Student: The target is a lipoate protein ligase C-terminal domain-containing protein from Pseudoramibacter alactolyticus, possibly just one domain of it: MGPFKKFLGGNGFTRSEPTVEELAGIARLKKEKYDRWEWNFGKSPKFEFQQKKYWDGGILEVRLNVENGFLKDLHFYGDFLSTKPVSEVSAQLIGIPYKRQACEARFEPLDIPAYFGTISKKEILQTMFE

The starting design is an 83-residue minibinder: DPFARPRRLYLAQRNPDDLPDDTPARLEVERESPDRVRGTLVYTDRRGRTRRRPVPVDARLFSEKTVFRLRRGADGGIYLDLV

Predicted structure:
Amino acid sequence: MGPFKKFLGGNGFTRSEPTVEELAGIARLKKEKYDRWEWNFGKSPKFEFQQKKYWDGGILEVRLNVENGFLKDLHFYGDFLSTKPVSEVSAQLIGIPYKRQACEARFEPLDIPAYFGTISKKEILQTMFE
Amino acid sequence: DPFARPRRLYLAQRNPDDLPDDTPARLEVERESPDRVRGTLVYTDRRGRTRRRPVPVDARLFSEKTVFRLRRGADGGIYLDLV
């Protein structure tokens, strides 16, 4: 949620509100703290991630929950047709670390086109992690 | 044999509010080039209106004018079963 600007008497910004540069700095520090926490403790707290991307092969949306660095819940949605349900891919990933390399390794034996049509493994990983 | 005459196709649509259970649908597929196929899902919604929805289709699904039965699973997923 972005900052709210506040004006006093219509003459300009008040100093009770952080600037855009200060908010960007705060966001960067929060990300750096989270990354450092994960490094130091090998785990992360609970967090939820949701992202939707528009690929040549269609819309791909990911919704996932991570607890202690592990995938606890994972759902794929989109507008594409497939011959196998994407829920089978989710089942393969539940319980593994939420790390790109771990997910990529689990994808290697899967027939990705059967599940995601023409959306590629690279695009799926980008949707999950970027 | 995922693309030889599939009996069931899966649509990863989330919460399709206007889709009736167990309704006839057809997948119209038009080949634009050897590597490119355009798909259109055609069905009648709960209000009796004909809907035409573009869907991305793997080129291996070819120009099929096959009737499917649109079904809703208990998990909220959408399936297209070959009639």
């Amino acid at each position: 949620m972005g900052p709210f600007k506040k004006f006093l008497g219509g003459n300009g910004f008040t100093r009770s509100e952080p600037t855009v540069e200060e908010l960007a700095g705060i966001a960067r520090l929060k990300k750096e703290k989270y990354d450092r926490w994960e490094w130091n403790f090998g785990k992360s707290p609970k967090f939820e991630f949701q992202q939707k991307k528009y690929w040549d092969g269609g819309i791909l949306e990911v919704r996932l929950n991570v607890e202690n660095g592990f995938l606890k819940d994972l759902h794929f949605y989109g507008d594409f047709l497939s011959t196998k349900p994407v829920s089978e891919v989710s089942a393969q990933l539940i319980g593994i670390p939420y790390k790109r390399q771990a997910c990529e390794a689990r994808f290697e034996p899967l027939d990705i086109p059967a599940y995601f049509g023409t959306i590629s493994k690279k695009e799926i990983l980008q949707t999950m992690f970027e | 044999d995922p693309f030889a005459r599939p009996r069931r196709l899966y649509l990863a649509q989330r919460n399709p509010d206007d889709l009736p259970d167990d309704t006839p649908a057809r997948l119209e597929v038009e080949r634009e080039s050897p590597d490119r196929v355009r798909g259109t899902l055609v069905y009648t919604d709960r209000r009796g209106r004909t809907r035409r929805r573009p869907v991305p289709v793997d080129a291996r699904l070819f120009s099929e004018k096959t009737v499917f039965r649109l079904r809703r699973g208990a998990d909220g997923g959408i399936y297209l079963d070959l009639v």

Where do they meet?

Tutor: Mainly along target residues Tyr77 to Pro85, where a strand runs into a loop. Binder Tyr10 hydrogen-bonds backbone to backbone with target Ser82, as binder Ala12 and Gln13 do with target Gly78. Binder Leu9, Leu11 and Leu27 gather around target Leu81. All structures and binding outcomes here are computed, and none comes from measurement.

Student: Call the best design so far the template, beginning with this one. What happens with the binder replacements Pro2→Ala, Leu27→Phe and Leu80→Pro?

Tutor: The modelled interaction gets much weaker, with no reliable placement of the binder. Binder Leu27 normally rests against target Leu81, and binder Leu80 grazes it. Phenylalanine might crowd that spot, while proline could disrupt the strand holding position 80.

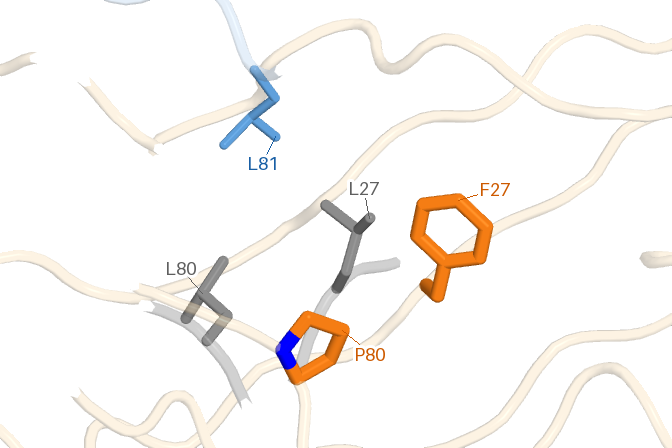
Leu27→Phe and Leu80→Pro near target Leu81, with old side chains in gray, new ones in orange and target residues in blue. Each close-up shows one of several predicted models, with close polar atoms joined by dashes; the text counts only contacts that most of the models share.

Student: What about Ala12→Met, Arg14→Leu and Val55→Phe?

Tutor: That variant underperforms badly in silico and finds no convincing position. Binder Ala12 nestles against target Tyr77, Gly78 and Phe80, so methionine may be too long, though either other replacement could contribute.

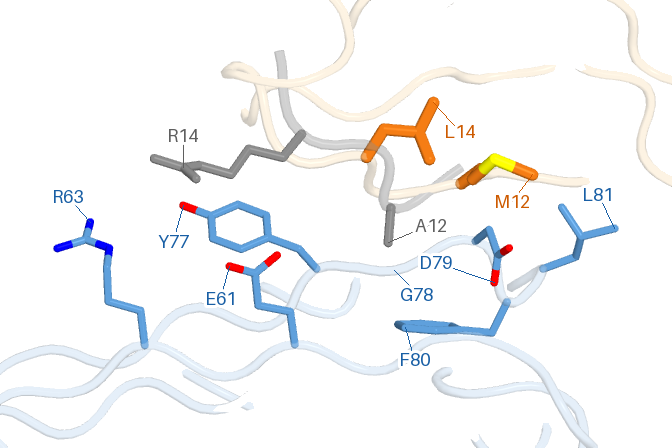
Ala12→Met and Arg14→Leu beside target Glu61, Arg63 and Tyr77 to Leu81.

Student: And Leu11→Val with Ala12→Lys?

Tutor: The predicted effect is negative. Binder Leu11 lies against target Asp79 and Leu81, whereas the shorter valine only skims the surface. Lys12 still touches target Gly78 but loses the backbone hydrogen bond and the contacts with target Tyr77 and Phe80.

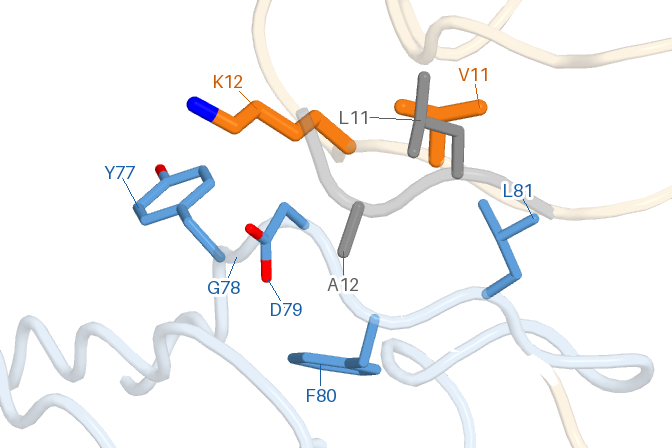
Leu11→Val and Ala12→Lys along target Tyr77 to Leu81.

Student: How do Tyr10→Arg, Arg14→Met and Val55→Phe fare?

Tutor: The variant is predicted to bind far more weakly, and its placement is uncertain. Binder Tyr10 covers target Thr83, Lys84 and Pro85. Arginine would trade that ring for a positive charge near a lysine, one possible cause among the three.

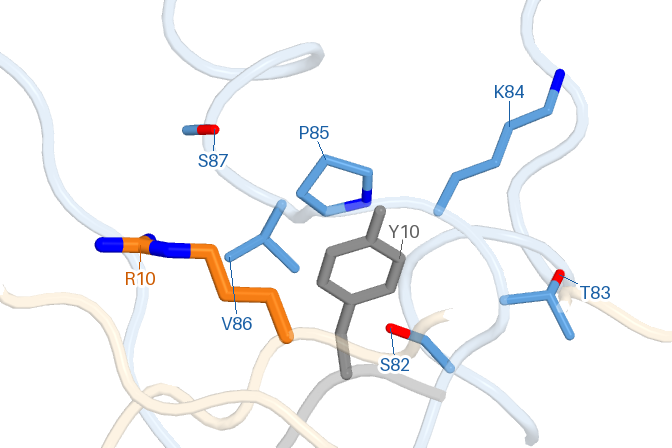
Tyr10→Arg, laid onto the template's pose, beside target Ser82 to Ser87.

Student: Suppose we take Phe3→Tyr, Gln13→Ala and Leu27→Glu.

Tutor: The modelled interaction gets weaker. Binder position 3 stays off the interface, and Ala13 keeps the backbone bond to target Gly78. Glu27 gives up the contact with target Leu81, suggesting that a charge is a poor substitute beside this nonpolar residue.

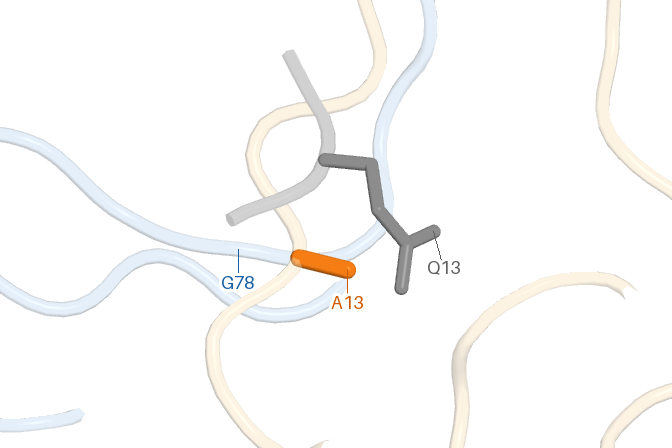
Gln13→Ala next to target Gly78.

Student: What do Tyr10→Trp, Ala12→Glu and Arg60→Tyr do?

Tutor: Their predicted effect is strongly negative, leaving no trustworthy complex. Binder Arg60 has no lasting target contact, so suspicion falls on the larger side chains at 10 and 12, both positions that bond to the target's backbone.

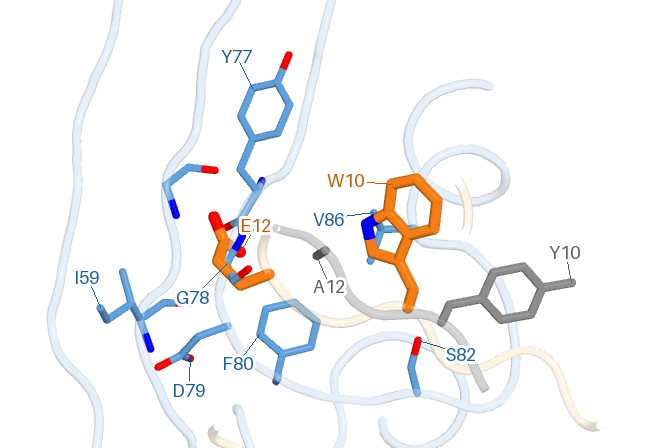
Tyr10→Trp and Ala12→Glu, laid onto the template's pose, near target Glu61, Tyr77, Phe80 and Ser82.

Student: And Ala12→Lys with Arg60→Met?

Tutor: This pair underperforms by a wide margin in silico, without a dependable pose. Lysine probably fits alanine's space poorly. The earlier Lys12 variant does keep a pose, however, so the accompanying replacements may matter too.

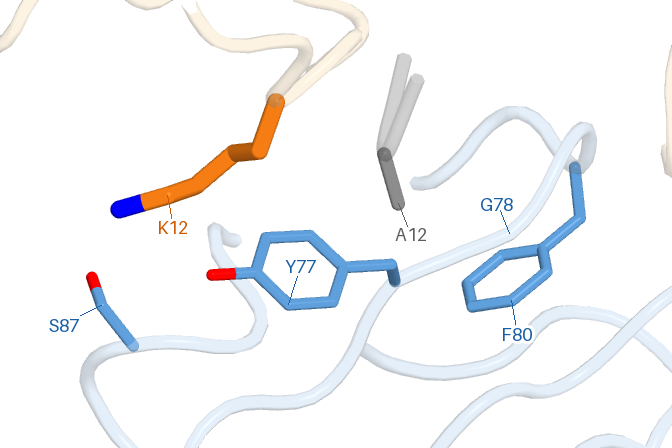
Ala12→Lys, laid onto the template's pose, near target Tyr77, Gly78 and Phe80.

Student: What about Leu9→Val, Ala12→Leu and Arg14→Leu?

Tutor: Predicted binding is much weaker, and the binder does not settle convincingly. Leu14 removes a positive charge near target Arg63, but any relief is insufficient. Val9 may reach target Leu81 less well, and Leu12 again adds bulk beside target Gly78.

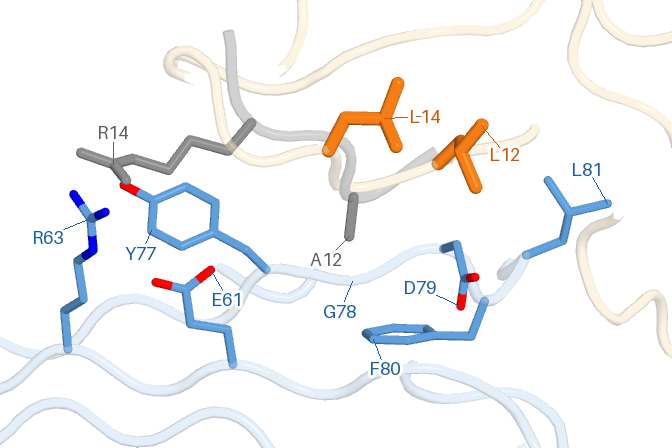
Ala12→Leu and Arg14→Leu beside target Glu61, Arg63 and Tyr77 to Leu81.

Student: How does Leu9→Tyr with Asp58→Glu compare?

Tutor: The modelled interaction is about unchanged, so the template stays. Binder position 9 switches from target Leu81 to Thr83, and binder Leu11 also loses target Leu81. The ring's new contact may compensate. Binder position 58 remains uninvolved.

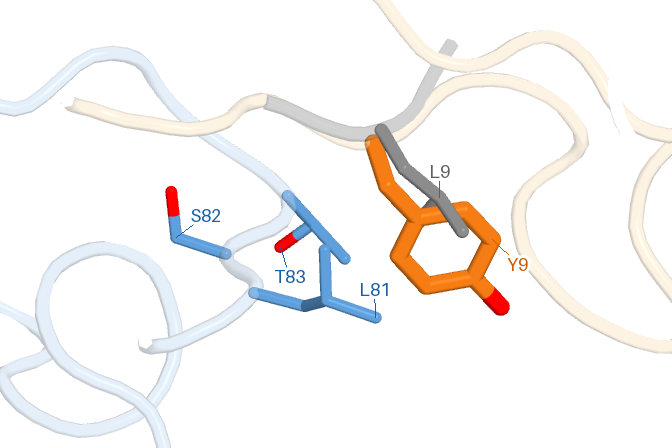
Leu9→Tyr beside target Leu81, Ser82 and Thr83.

Student: And Leu9→Phe, Arg14→Pro and Arg60→Leu?

Tutor: The predicted effect is neutral, and these are not kept either. Like tyrosine, Phe9 leans on target Thr83. Pro14 leaves target Tyr77 and Arg63 for target Leu8. The binder sits differently, which makes individual contacts hard to compare.

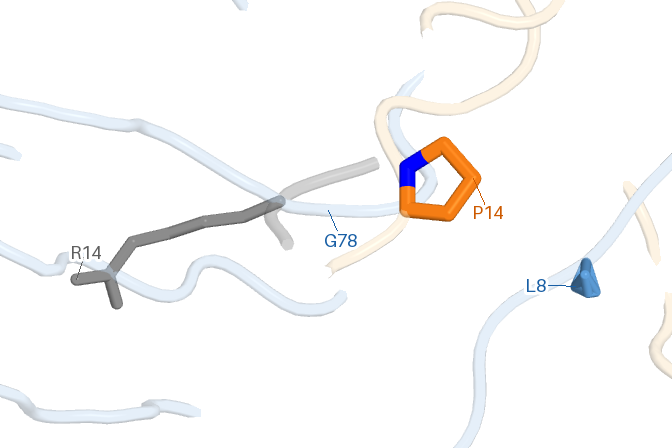
Arg14→Pro, with the template laid onto the new pose, near target Leu8 and Gly78.

Student: What comes of Leu9→Ser and Tyr10→Lys?

Tutor: In silico the variant underperforms severely, with no clear binding position. Serine offers little nonpolar surface to target Leu81, and lysine replaces the ring over target Pro85 with a flexible, charged chain. Either could be responsible.

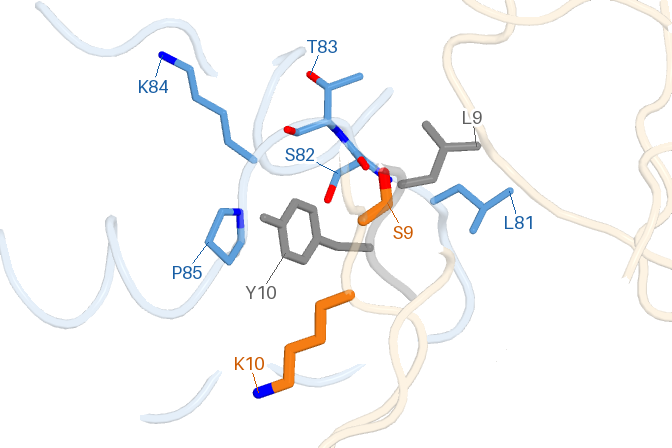
Leu9→Ser and Tyr10→Lys, laid onto the template's pose, along target Leu81 to Pro85.

Student: What about Gln13→Trp with Arg31→Gln?

Tutor: This variant is predicted to bind much more tightly and becomes the template. The contacts don't explain why. Trp13 only brushes target Tyr77, Gly78 and Asp79, the backbone bond from position 13 disappears, and binder Leu11 loses target Asp79. Binder position 31 has no steady contact before or after, and neither replacement can be credited alone.

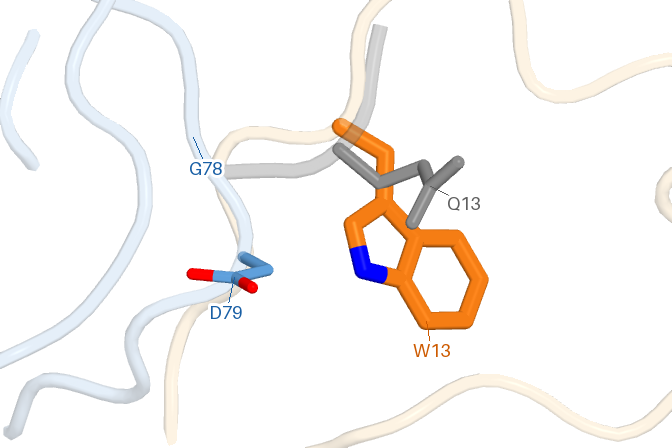
Gln13→Trp beside target Gly78 and Asp79.

Student: On that template, what do Leu9→Ile and Tyr10→Arg do?

Tutor: The modelled interaction weakens sharply, and no reliable pose emerges. Binder Leu9 touches the target only lightly in this template, while Tyr10 still covers target Thr83 to Pro85. Losing the ring seems the likelier cause.

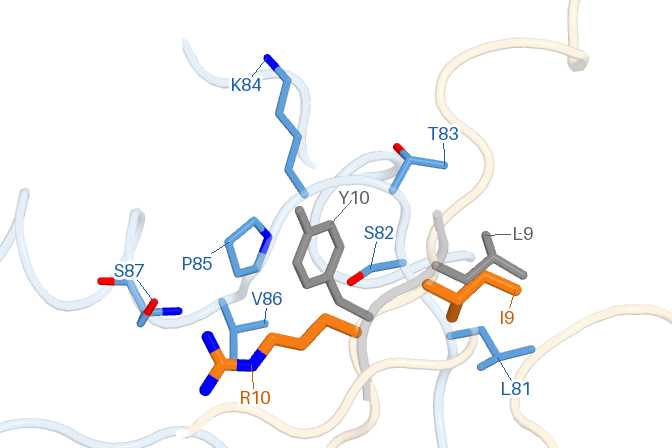
Leu9→Ile and Tyr10→Arg, laid onto the template's pose, along target Leu81 to Ser87.

Student: And Tyr10→Phe with Leu80→Trp?

Tutor: The predicted effect is negative. Phe10 keeps tyrosine's contacts, and Trp80, like leucine, only grazes target Leu81. Elsewhere, binder Leu41 gains target Leu81, but binder Arg14 loses target Arg63 and binder Pro56 loses target Asp79. The missing hydroxyl or the added bulk may shift the fit.

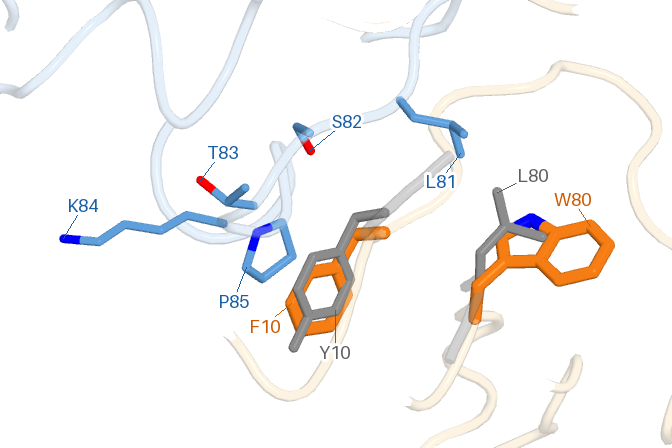
Tyr10→Phe and Leu80→Trp beside target Leu81 to Pro85.

Student: How about Tyr10→Trp and Ala12→Val?

Tutor: The variant is predicted to bind far more weakly. Yet both positions keep their backbone bonds, Trp10 covers the same residues, and Val12 adds contacts with target Gly78 and Val86. Binder Arg14 does lose target Arg63, but that hardly explains the drop. The extra contacts could reflect crowding.

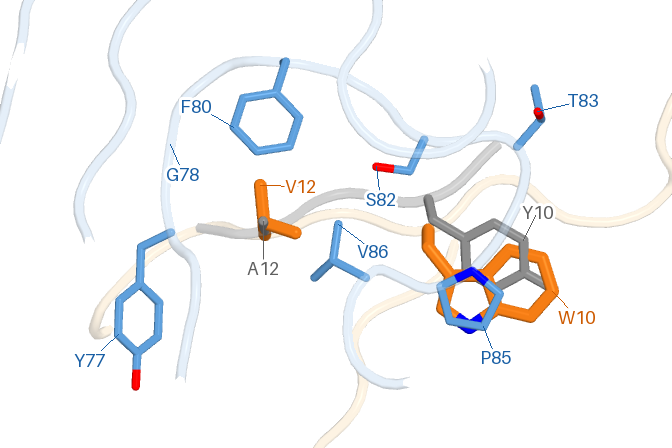
Tyr10→Trp and Ala12→Val near target Tyr77, Gly78, Phe80, Pro85 and Val86.

Student: What happens with Pro56→Ile, Ile78→Val and Leu80→Val?

Tutor: The variant outperforms in silico and becomes the template. Binder Pro56 touches target Asp79 and Phe80. Ile56 keeps these, adds target Gly57, and forms backbone hydrogen bonds with target Asp79 and Leu81. Unlike proline, isoleucine has a backbone NH to donate, a plausible source of the gain, although the valines come with it. Val78 stays off the interface and Val80 at its fringe. Binder Arg36 also reaches target Asp56 and Gly57 and hydrogen-bonds to target Thr118, while binder Ala12 loses target Phe80.

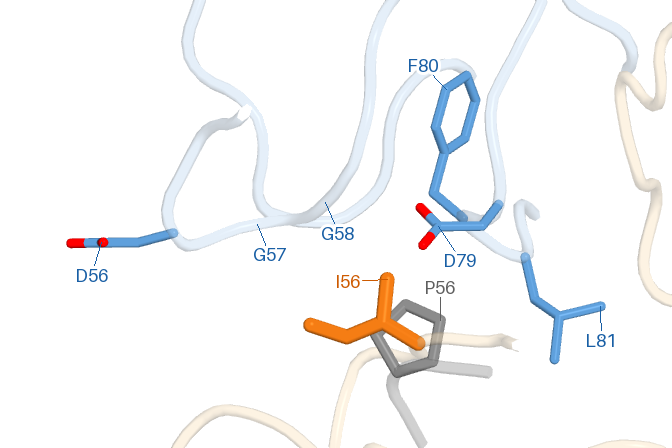
Pro56→Ile between target Asp56 to Gly58 and Asp79 to Leu81.

Student: From there, what about Leu11→Gly, Asp17→Ala and Ile56→Thr?

Tutor: The predicted effect is heavily negative, and the pose becomes unreliable. Glycine removes the side chain that meets target Leu81 and may loosen the binder's strand. Thr56 retains a backbone NH but offers less nonpolar surface to target Phe80. Binder Asp17 has no regular contact to lose.

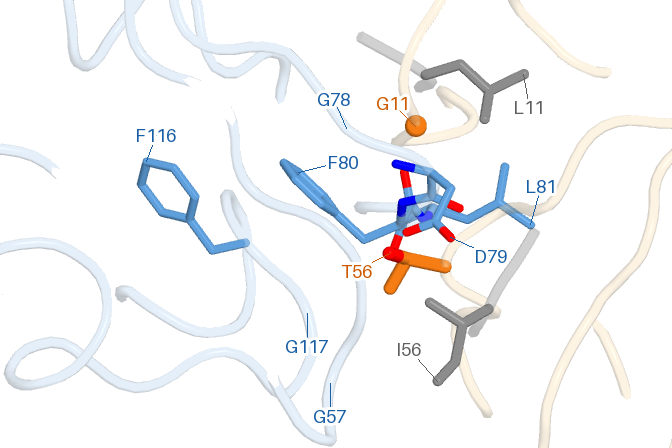
Leu11→Gly and Ile56→Thr, laid onto the template's pose, near target Gly57 and Gly78 to Leu81.

Student: And Val55→Asp with Ile56→Tyr?

Tutor: The modelled interaction gets far weaker, with no credible placement. Binder Val55 now presses against target Leu81, so aspartate would put a charge against a nonpolar side chain. Tyrosine may also be too large where Ile56 approaches the target's backbone.

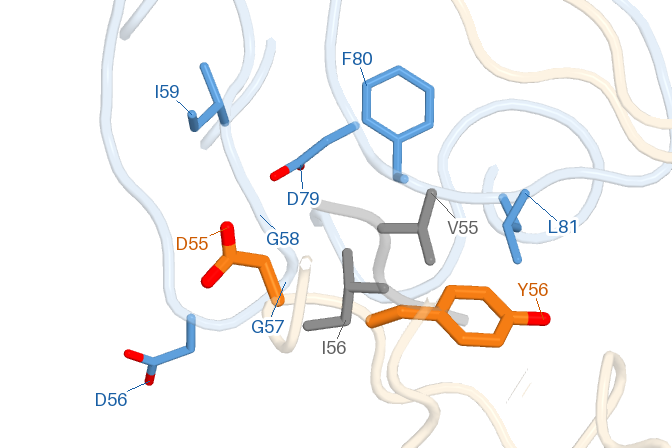
Val55→Asp and Ile56→Tyr near target Asp56 to Ile59 and Asp79 to Leu81.

Student: What do Leu9→Glu, Val55→Phe and Val80→Arg give?

Tutor: A variant that underperforms greatly in silico and lacks a settled pose. All three binder positions border target Leu81, and position 9 also meets target Thr83. Two charges and a bulky ring probably disrupt that nonpolar cluster.

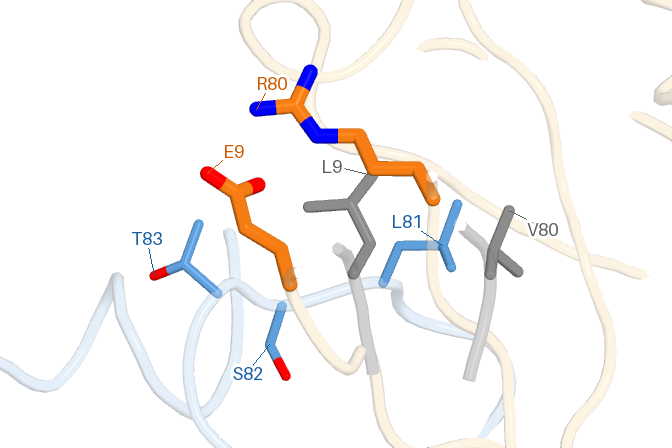
Leu9→Glu and Val80→Arg, laid onto the template's pose, near target Leu81 to Thr83.

Student: Which design comes out best overall?

Tutor: The one carrying Gln13→Trp, Arg31→Gln, Pro56→Ile, Ile78→Val and Leu80→Val. It is predicted to bind much more tightly than the start, with a confidently modelled interface: DPFARPRRLYLAWRNPDDLPDDTPARLEVEQESPDRVRGTLVYTDRRGRTRRRPVIVDARLFSEKTVFRLRRGADGGVYVDLV

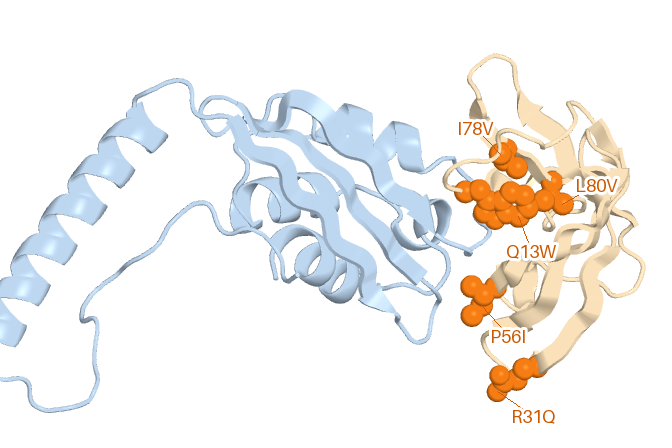
The whole final complex, with the target pale blue, the binder pale orange and side chains that differ from the start as orange spheres.

Student: So what does this target want from a binder?

Tutor: The predictions favor backbone pairing along its strand and loop: binder Tyr10 with target Ser82, binder Ala12 with target Gly78, and binder Ile56 with target Asp79 and Leu81. They favor tyrosine at binder position 10, a small residue at 12, and a medium nonpolar one with a free backbone NH at 56.

Around target Leu81 they favor aliphatic side chains, supplied by binder Leu9, Leu11, Val55 and Val57, although position 9 tolerates a ring in the starting design. Polar contacts sit at the edges, where binder Arg14 forms a salt bridge with target Glu61 despite nearby target Arg63, and binder Arg36 bonds to target Thr118. Binder Trp13 and Gln31 are worth keeping together, though their predicted benefit is unexplained.

The things to avoid are enlarging binder position 12, replacing Tyr10, shrinking Leu11, putting phenylalanine at 55, and bringing charges against target Leu81. Because every variant combines replacements, these are recurring patterns in the predictions, and no single residue's effect is isolated.